Design review of a minibinder against an SGNH esterase domain protein

The target is an SGNH hydrolase-type esterase domain-containing protein from Desulfovibrionaceae, and the sequence here may be a single domain of it. The site is a largely helical surface with an adjoining loop, where nonpolar side chains and exposed backbone lie among charged residues.

Target sequence: MIICFIGDSLVNGVSDPDARGWVGRLLADIRGGQESIEAAYNLGIRRNSSADILVRWEDEVQRRLLGDAPMRLVFSFGAADMAPAPDRESRLTMEESIANARAILTRANELYPVIMVGPPPMADPSFTRRLTTLDKRYAGLCAEFGIPYLHIIEDLRNSEIYFEELVSGDGVHPGAAGYAHIFRLVNAWPAWRGWLEAPIQGS

Starting binder sequence: SDEEELMEIFDRYLAKLEERIREAEENGDEEREMHLEYFQKYARYFKRKLEEGNLKGDPAEFIEELRKIYKDFIGDE

Predicted complex (target, then binder):
Amino acid sequence: MIICFIGDSLVNGVSDPDARGWVGRLLADIRGGQESIEAAYNLGIRRNSSADILVRWEDEVQRRLLGDAPMRLVFSFGAADMAPAPDRESRLTMEESIANARAILTRANELYPVIMVGPPPMADPSFTRRLTTLDKRYAGLCAEFGIPYLHIIEDLRNSEIYFEELVSGDGVHPGAAGYAHIFRLVNAWPAWRGWLEAPIQGS
Amino acid sequence: SDEEELMEIFDRYLAKLEERIREAEENGDEEREMHLEYFQKYARYFKRKLEEGNLKGDPAEFIEELRKIYKDFIGDE
């Protein structure tokens, strides 16, 4: 199978001194298990909002198709949507973000198996509150389409080490321990584990 | 010493923050609850830096900053 991880700087692994992020740690942990991954692509881009991802995701996925190999998508975005902006509370309104996520997820789910990981917390409480609301809205949207959704914001908010890495950095990106924590949440997630343990259809 | 006073302030504020967070949760005031939780996170972080001998800056100035924040978010106690 082919897996594309699509999102923002947090998918890219920005500020991880190990240069892996949670995506790289997740892929390293597989170790050639029962199901072969033919290719995996980290398609995280710094500052990408849901509007940016809407424009690019389908074309980028199509360029990574390989013969009859199954394609599966992992989305994680929304942090950039709720980031503060000059003259606005956030770069996108809640409604703009939900509309973009709906457009992305409905189309993606028609074409491929999709799972989604929610946004993490930030050093700023107002930013984190917007993301907590967005996380609930994204979960409701995913439930509408039967898309498995992983909440990470509450577990990470309860991590003193995660918070320390935010404060010692730019308030947005964690370091090695924070990305490792995200990795552990995703790696334990039944929807993700089910993809690794699912039989590949023979043709 | 100023460091001892700062430790006592951290301990007092952290105890009061626990109470205020419970009150905000019971009242359904999610915005206040989030801000108080972040106050608690920052207070724990700076207290740990003080305990480690790694708190940068003048403790007396830090005490004054904390008193302003406490008054604005927690009240005059």

All structures and outcomes here come from a structural model, so they are plausible predictions that no experiment has checked.

The binder has 77 residues, and every residue numbered higher than that belongs to the target. It initially docks through its second helix. Binder Glu31, Met34 and His35 lie against the target stretch from Pro125 to Arg129, while Tyr38, Lys41 and Tyr42 gather around target Phe163, and Tyr45 reaches Val167. Binder Glu37 forms a salt bridge with Arg157, and Arg48 pairs with Glu160 and Glu164. This design is the first incumbent, the running best from which each candidate is made and against which it is judged.

The first candidate is Y38N/R44I. Binder Tyr38 hydrogen bonds to target Thr128 and the Met122 backbone, and rests against Ala123, Asp124, Pro125, Thr128 and Phe163. Arg44 only grazes Glu160. Predicted affinity is far lower, and the binder has no reliable placement. Loss of the tyrosine is the likelier cause, though this pair cannot separate the two substitutions.

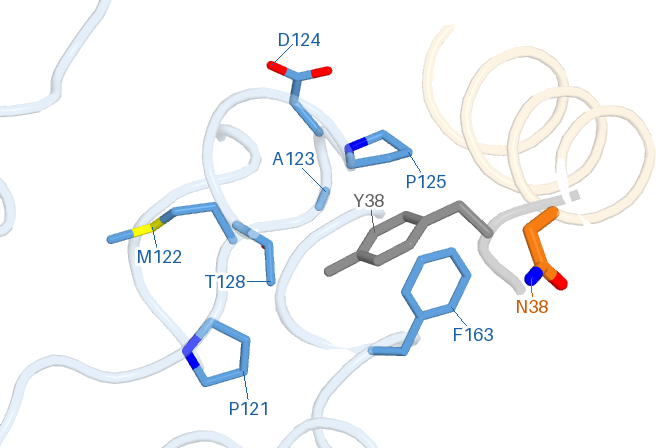
Y38N is shown with the old side chain in gray, the new one in orange, and target residues including Met122, Pro125, Thr128 and Phe163 in blue. In every panel, a dashed line is a polar contact in that particular model; the text counts only contacts that most of the models share.

Y38N alone removes the same ring and hydroxyl while leaving Arg44 in place. It is predicted to destabilize the complex severely. Again no convincing binding mode emerges, so this substitution suffices to do the damage. Asparagine is probably too short to reach the Met122 backbone and too polar to replace the ring's packing.

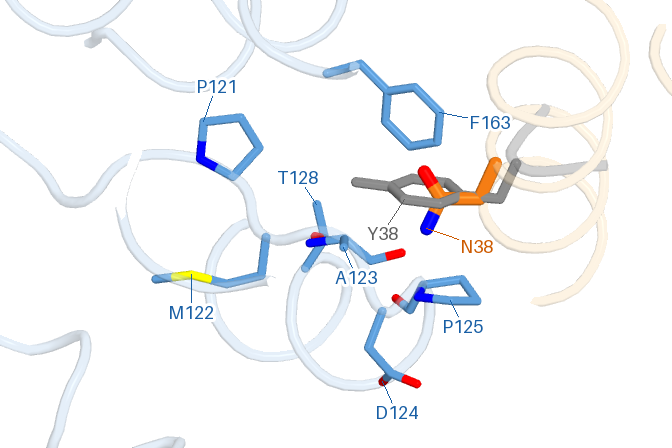
The Y38N variant is laid onto the incumbent's pose, beside target Pro121 through Pro125, Thr128 and Phe163.

Y38M/K41R puts a flexible nonpolar chain in place of that tyrosine and also replaces binder Lys41, which hydrogen bonds to the backbone of target Arg157 and lies against Phe163. The result is much lower predicted affinity, with no dependable contacts to inspect. Methionine lacks the hydroxyl and arginine has a bulkier tip than lysine, so either could be responsible.

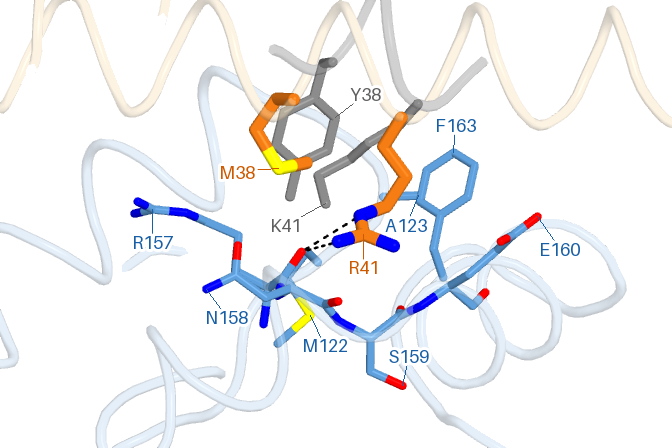
Y38M/K41R is shown near target Met122, Ala123, Arg157 and Phe163.

In K41L/K49R, leucine replaces the lysine that meets target Arg157 and Phe163, and arginine replaces Lys49, which has no lasting target contact. The pair is predicted to destabilize the complex greatly, and the docking becomes uncertain. Suspicion falls on position 41, since a leucine side chain cannot donate a hydrogen bond.

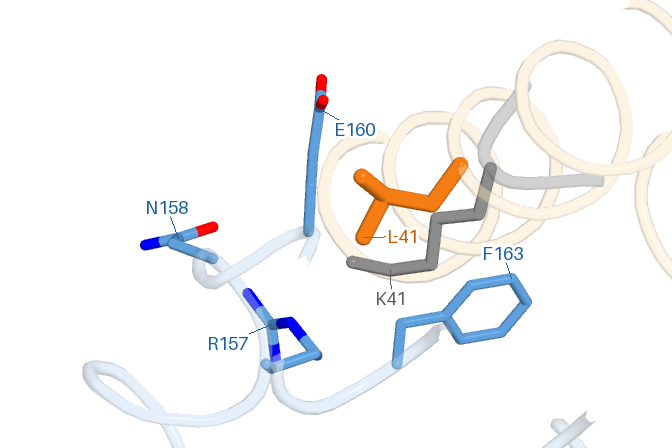
K41L is shown beside target Arg157, Asn158, Glu160 and Phe163.

K41Y/Y42H changes the same lysine along with binder Tyr42, which hydrogen bonds to the target Ala123 backbone and touches Phe163 and Val167. Predicted affinity falls steeply. The model cannot settle on a bound arrangement, leaving open whether the cause is a bulky ring at 41, a smaller and more polar ring at 42, or both.

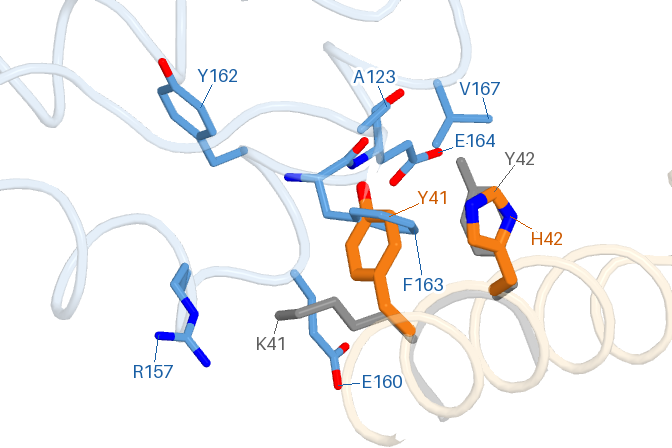
The K41Y/Y42H variant is laid onto the incumbent's pose, near target Ala123, Arg157, Phe163 and Val167.

Q40R/F73L alters Gln40 in the binder's second helix and Phe73 in its third, neither of which touches the target consistently. Predicted affinity is higher, and this candidate becomes the incumbent. Leu73 now rests against target Arg129, while Arg40 makes no persistent contact. The binder also shifts: Glu31 gains a salt bridge to Lys136, His35 settles against Arg129 and Thr132, and Met34 leaves Pro125, Thr128 and Arg129. Bringing the third helix into the interface may explain the gain, but neither substitution is tested alone.

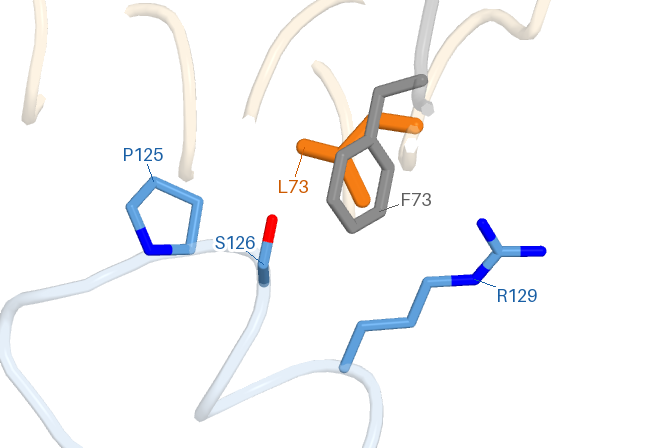
F73L is shown near target Pro125, Ser126 and Arg129, with the earlier binder laid onto the candidate's pose.

With Q40R/F73L carried forward, the next candidate adds K41I/E65Y. Binder Lys41 now has a salt bridge to target Glu160 as well as its Arg157 and Phe163 contacts, and Glu65, in the third helix, sits near the like charge of Asp124. The complex is predicted to be far less stable, and no trustworthy pose remains. Isoleucine can make neither of the lysine's polar interactions, which may outweigh any relief of repulsion at 65.

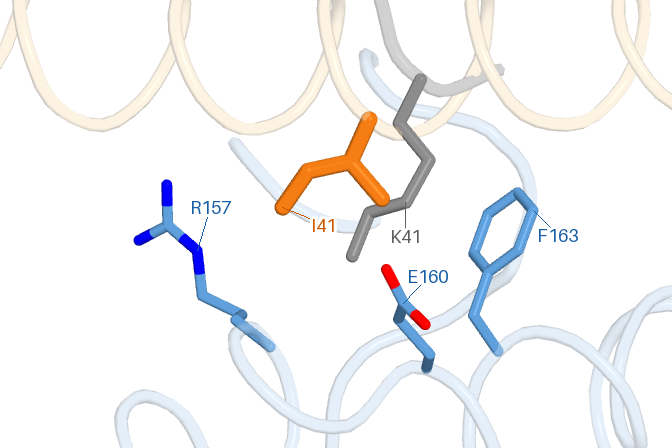
K41I is shown with target Arg157, Glu160 and Phe163.

Y38Q/E65N also removes the charge near target Asp124, and replaces the tyrosine that now bonds to the Met122 backbone and contacts Pro125, Thr128, Arg157 and Phe163. Predicted affinity is much lower. The binder moves, with Gln38 lying against Arg157 and hydrogen bonding to its side chain and backbone, while Lys41 loses its own bond to that backbone. The new hydrogen bonds appear to be a poor trade for a well-packed ring, although Asn65, which just brushes Val167 and Gly169, could also contribute.

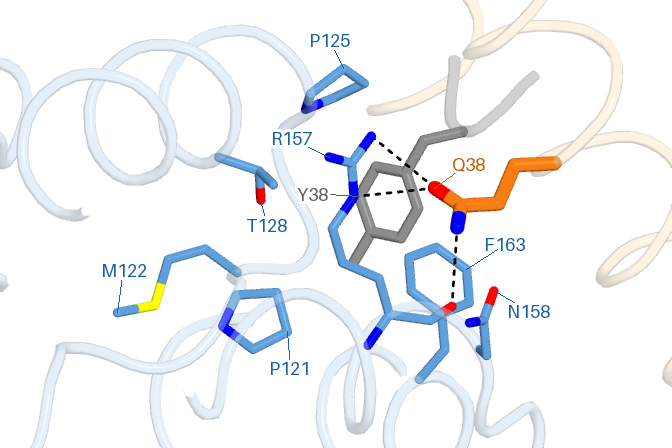
Y38Q is shown among target Met122, Pro125, Thr128, Arg157 and Phe163.

E31K/K41R reverses the charge of binder Glu31, the partner of target Lys136, and exchanges the lysine at Arg157, Glu160 and Phe163 for arginine. These substitutions are predicted to destabilize the complex sharply, leaving the binder without a well-defined position. Lys31 may repel Lys136, and Arg41 may fit poorly despite keeping the charge. Their shares of the loss are unknown.

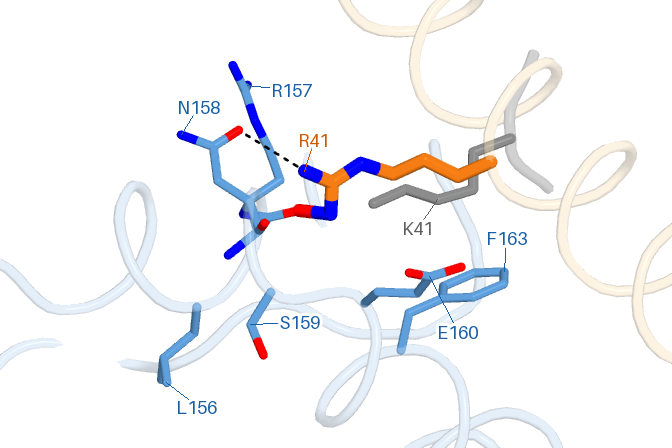
K41R is shown alongside target Leu156 through Glu160 and Phe163.

E65H changes only the binder glutamate that lies close to target Asp124. Predicted affinity is far higher, making this the new incumbent. His65 hydrogen bonds to Asp124, and farther along the third helix Asp72 gains a salt bridge to Arg129. The likely reason is that a repulsion becomes an attraction, letting this helix sit more securely. The earlier tyrosine and asparagine at 65 came with substitutions at 41 or 38, so they do not show whether histidine is uniquely suitable.

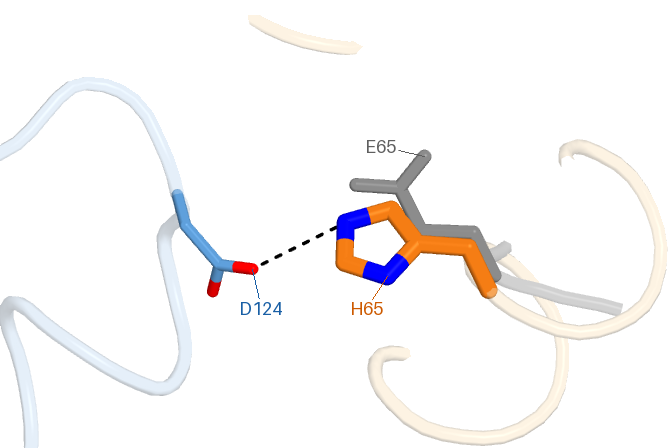
E65H is shown next to target Asp124.

On the incumbent that now includes His65, M34K replaces a second-helix methionine in marginal contact with target Arg157. Predicted affinity is lower. Lys34 forms a salt bridge with Glu154 and His35 gains a hydrogen bond to Arg157, but the bridge from binder Asp72 to Arg129 disappears. Engaging Glu154 may come at the expense of the third helix's fit.

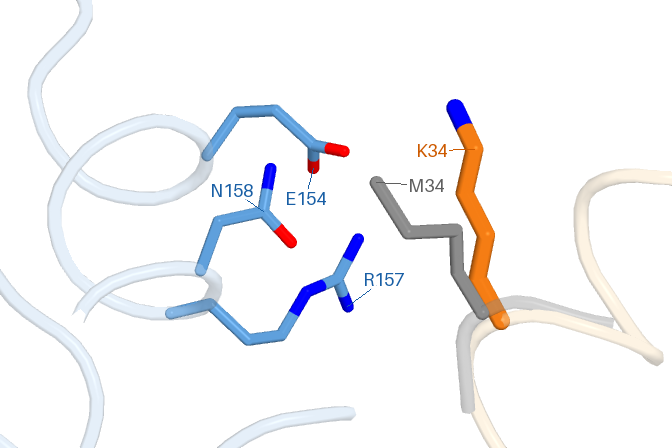
M34K is shown with target Glu154, Arg157 and Asn158.

E30D shortens an acidic side chain in the binder's second helix that has no regular partner on the target. Predicted affinity is essentially unchanged, and the incumbent stays. Asp30 finds no partner either, so the conservative swap probably matters little to the interface.

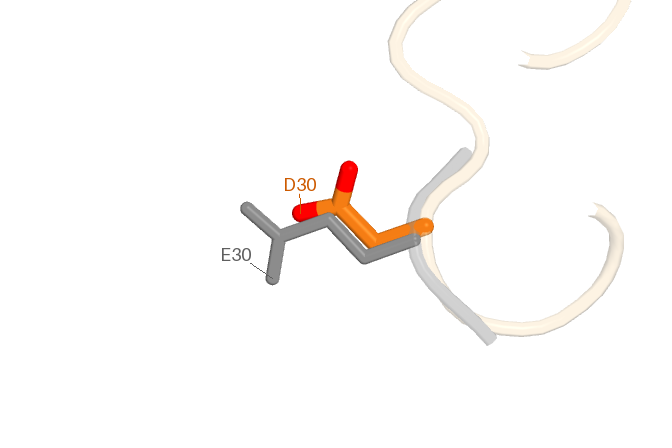
E30D is shown on the binder, with no target residue close enough to draw.

R32T/M34K combines lysine in place of the methionine that skims target Arg157 with a change at binder Arg32, which does not engage the target. The combination is predicted to destabilize the complex. Lys34 again pairs with Glu154, His35 bonds to Arg157, and Tyr42 gains contact with Phe163, but Leu73 comes away from Pro125. A third-helix contact is lost once more, consistent with the same trade.

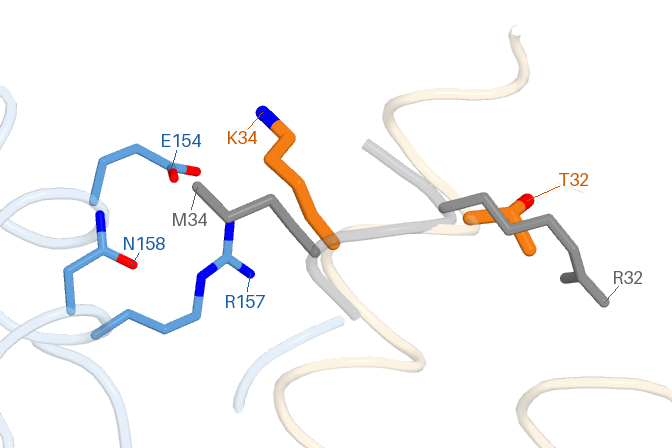
R32T/M34K is shown with target Glu154, Arg157 and Asn158.

M34K/H35N makes the same methionine substitution and replaces binder His35, which lies against target Arg129 and Thr132. Predicted affinity holds about level, and the candidate is not carried forward. Here Lys34 only brushes Glu154 and Arg157, while Asn35 touches Arg129 and hydrogen bonds to Arg157. Asparagine seems to offset the cost of Lys34, perhaps because the Glu154 salt bridge does not form and the third helix keeps its contacts.

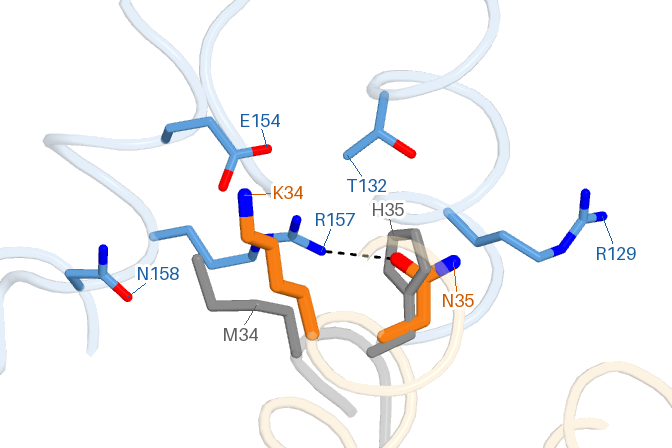
M34K/H35N is shown near target Arg129, Thr132, Glu154 and Arg157.

D76P replaces an aspartate in the binder's terminal loop that makes no sustained target contact. Predicted affinity comes out lower. Pro76 also stays clear of the target, but binder Leu73 loses its contact with Pro125. Proline may disturb the end of the third helix, though the contacts do not establish this.

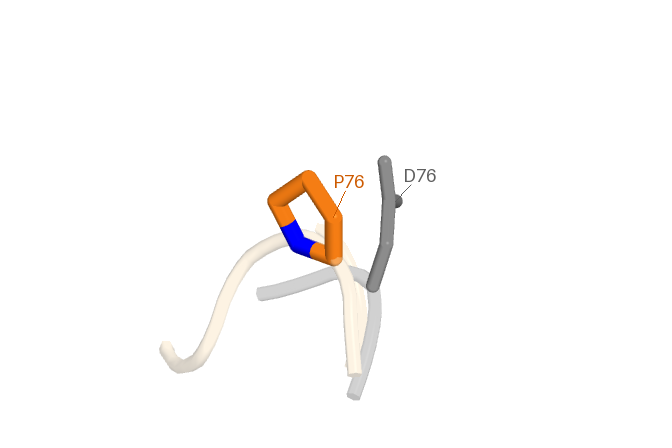
D76P is shown in the binder's loop, with no target residue near enough to draw.

The best design overall is Q40R/E65H/F73L, whose predicted affinity is far higher than that of the starting binder and whose interface is modelled with confidence.

Final binder sequence: SDEEELMEIFDRYLAKLEERIREAEENGDEEREMHLEYFRKYARYFKRKLEEGNLKGDPAEFIEHLRKIYKDLIGDE

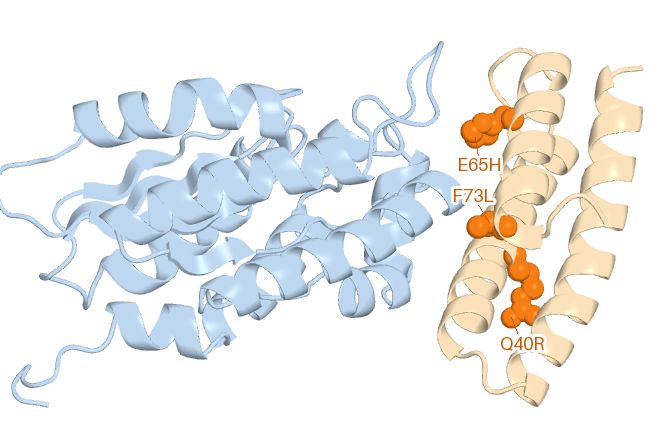
The whole final complex is shown with the target in pale blue, the binder in pale orange, and the substituted Arg40, His65 and Leu73 side chains as orange spheres.

The predictions favor a binder that meets this target with two helices. On the second helix, they favor tyrosine at 38, bonding to the target Met122 backbone while packing among Pro125, Thr128, Arg157 and Phe163. They also favor lysine at 41, reaching the Arg157 backbone and Glu160, although that position is only ever changed alongside another. Aromatic binder residues at 39, 42, 45 and 46 cover target Ala123 through Pro125, Phe163 and Val167, and Glu31 complements Lys136. On the third helix, the preferred arrangement is a hydrogen-bonding histidine at 65 facing Asp124, an acid at 72 facing Arg129, and aliphatic side chains at 69 and 73 against Pro125. Of these, positions 39, 45, 46, 69 and 72 are supported by modelled contacts alone.

The predictions argue against replacing binder Tyr38 or Lys41, leaving a negative charge beside target Asp124, or putting proline at binder position 76. They also give no reward for a salt bridge from position 34 to target Glu154 when third-helix contacts are lost along with it.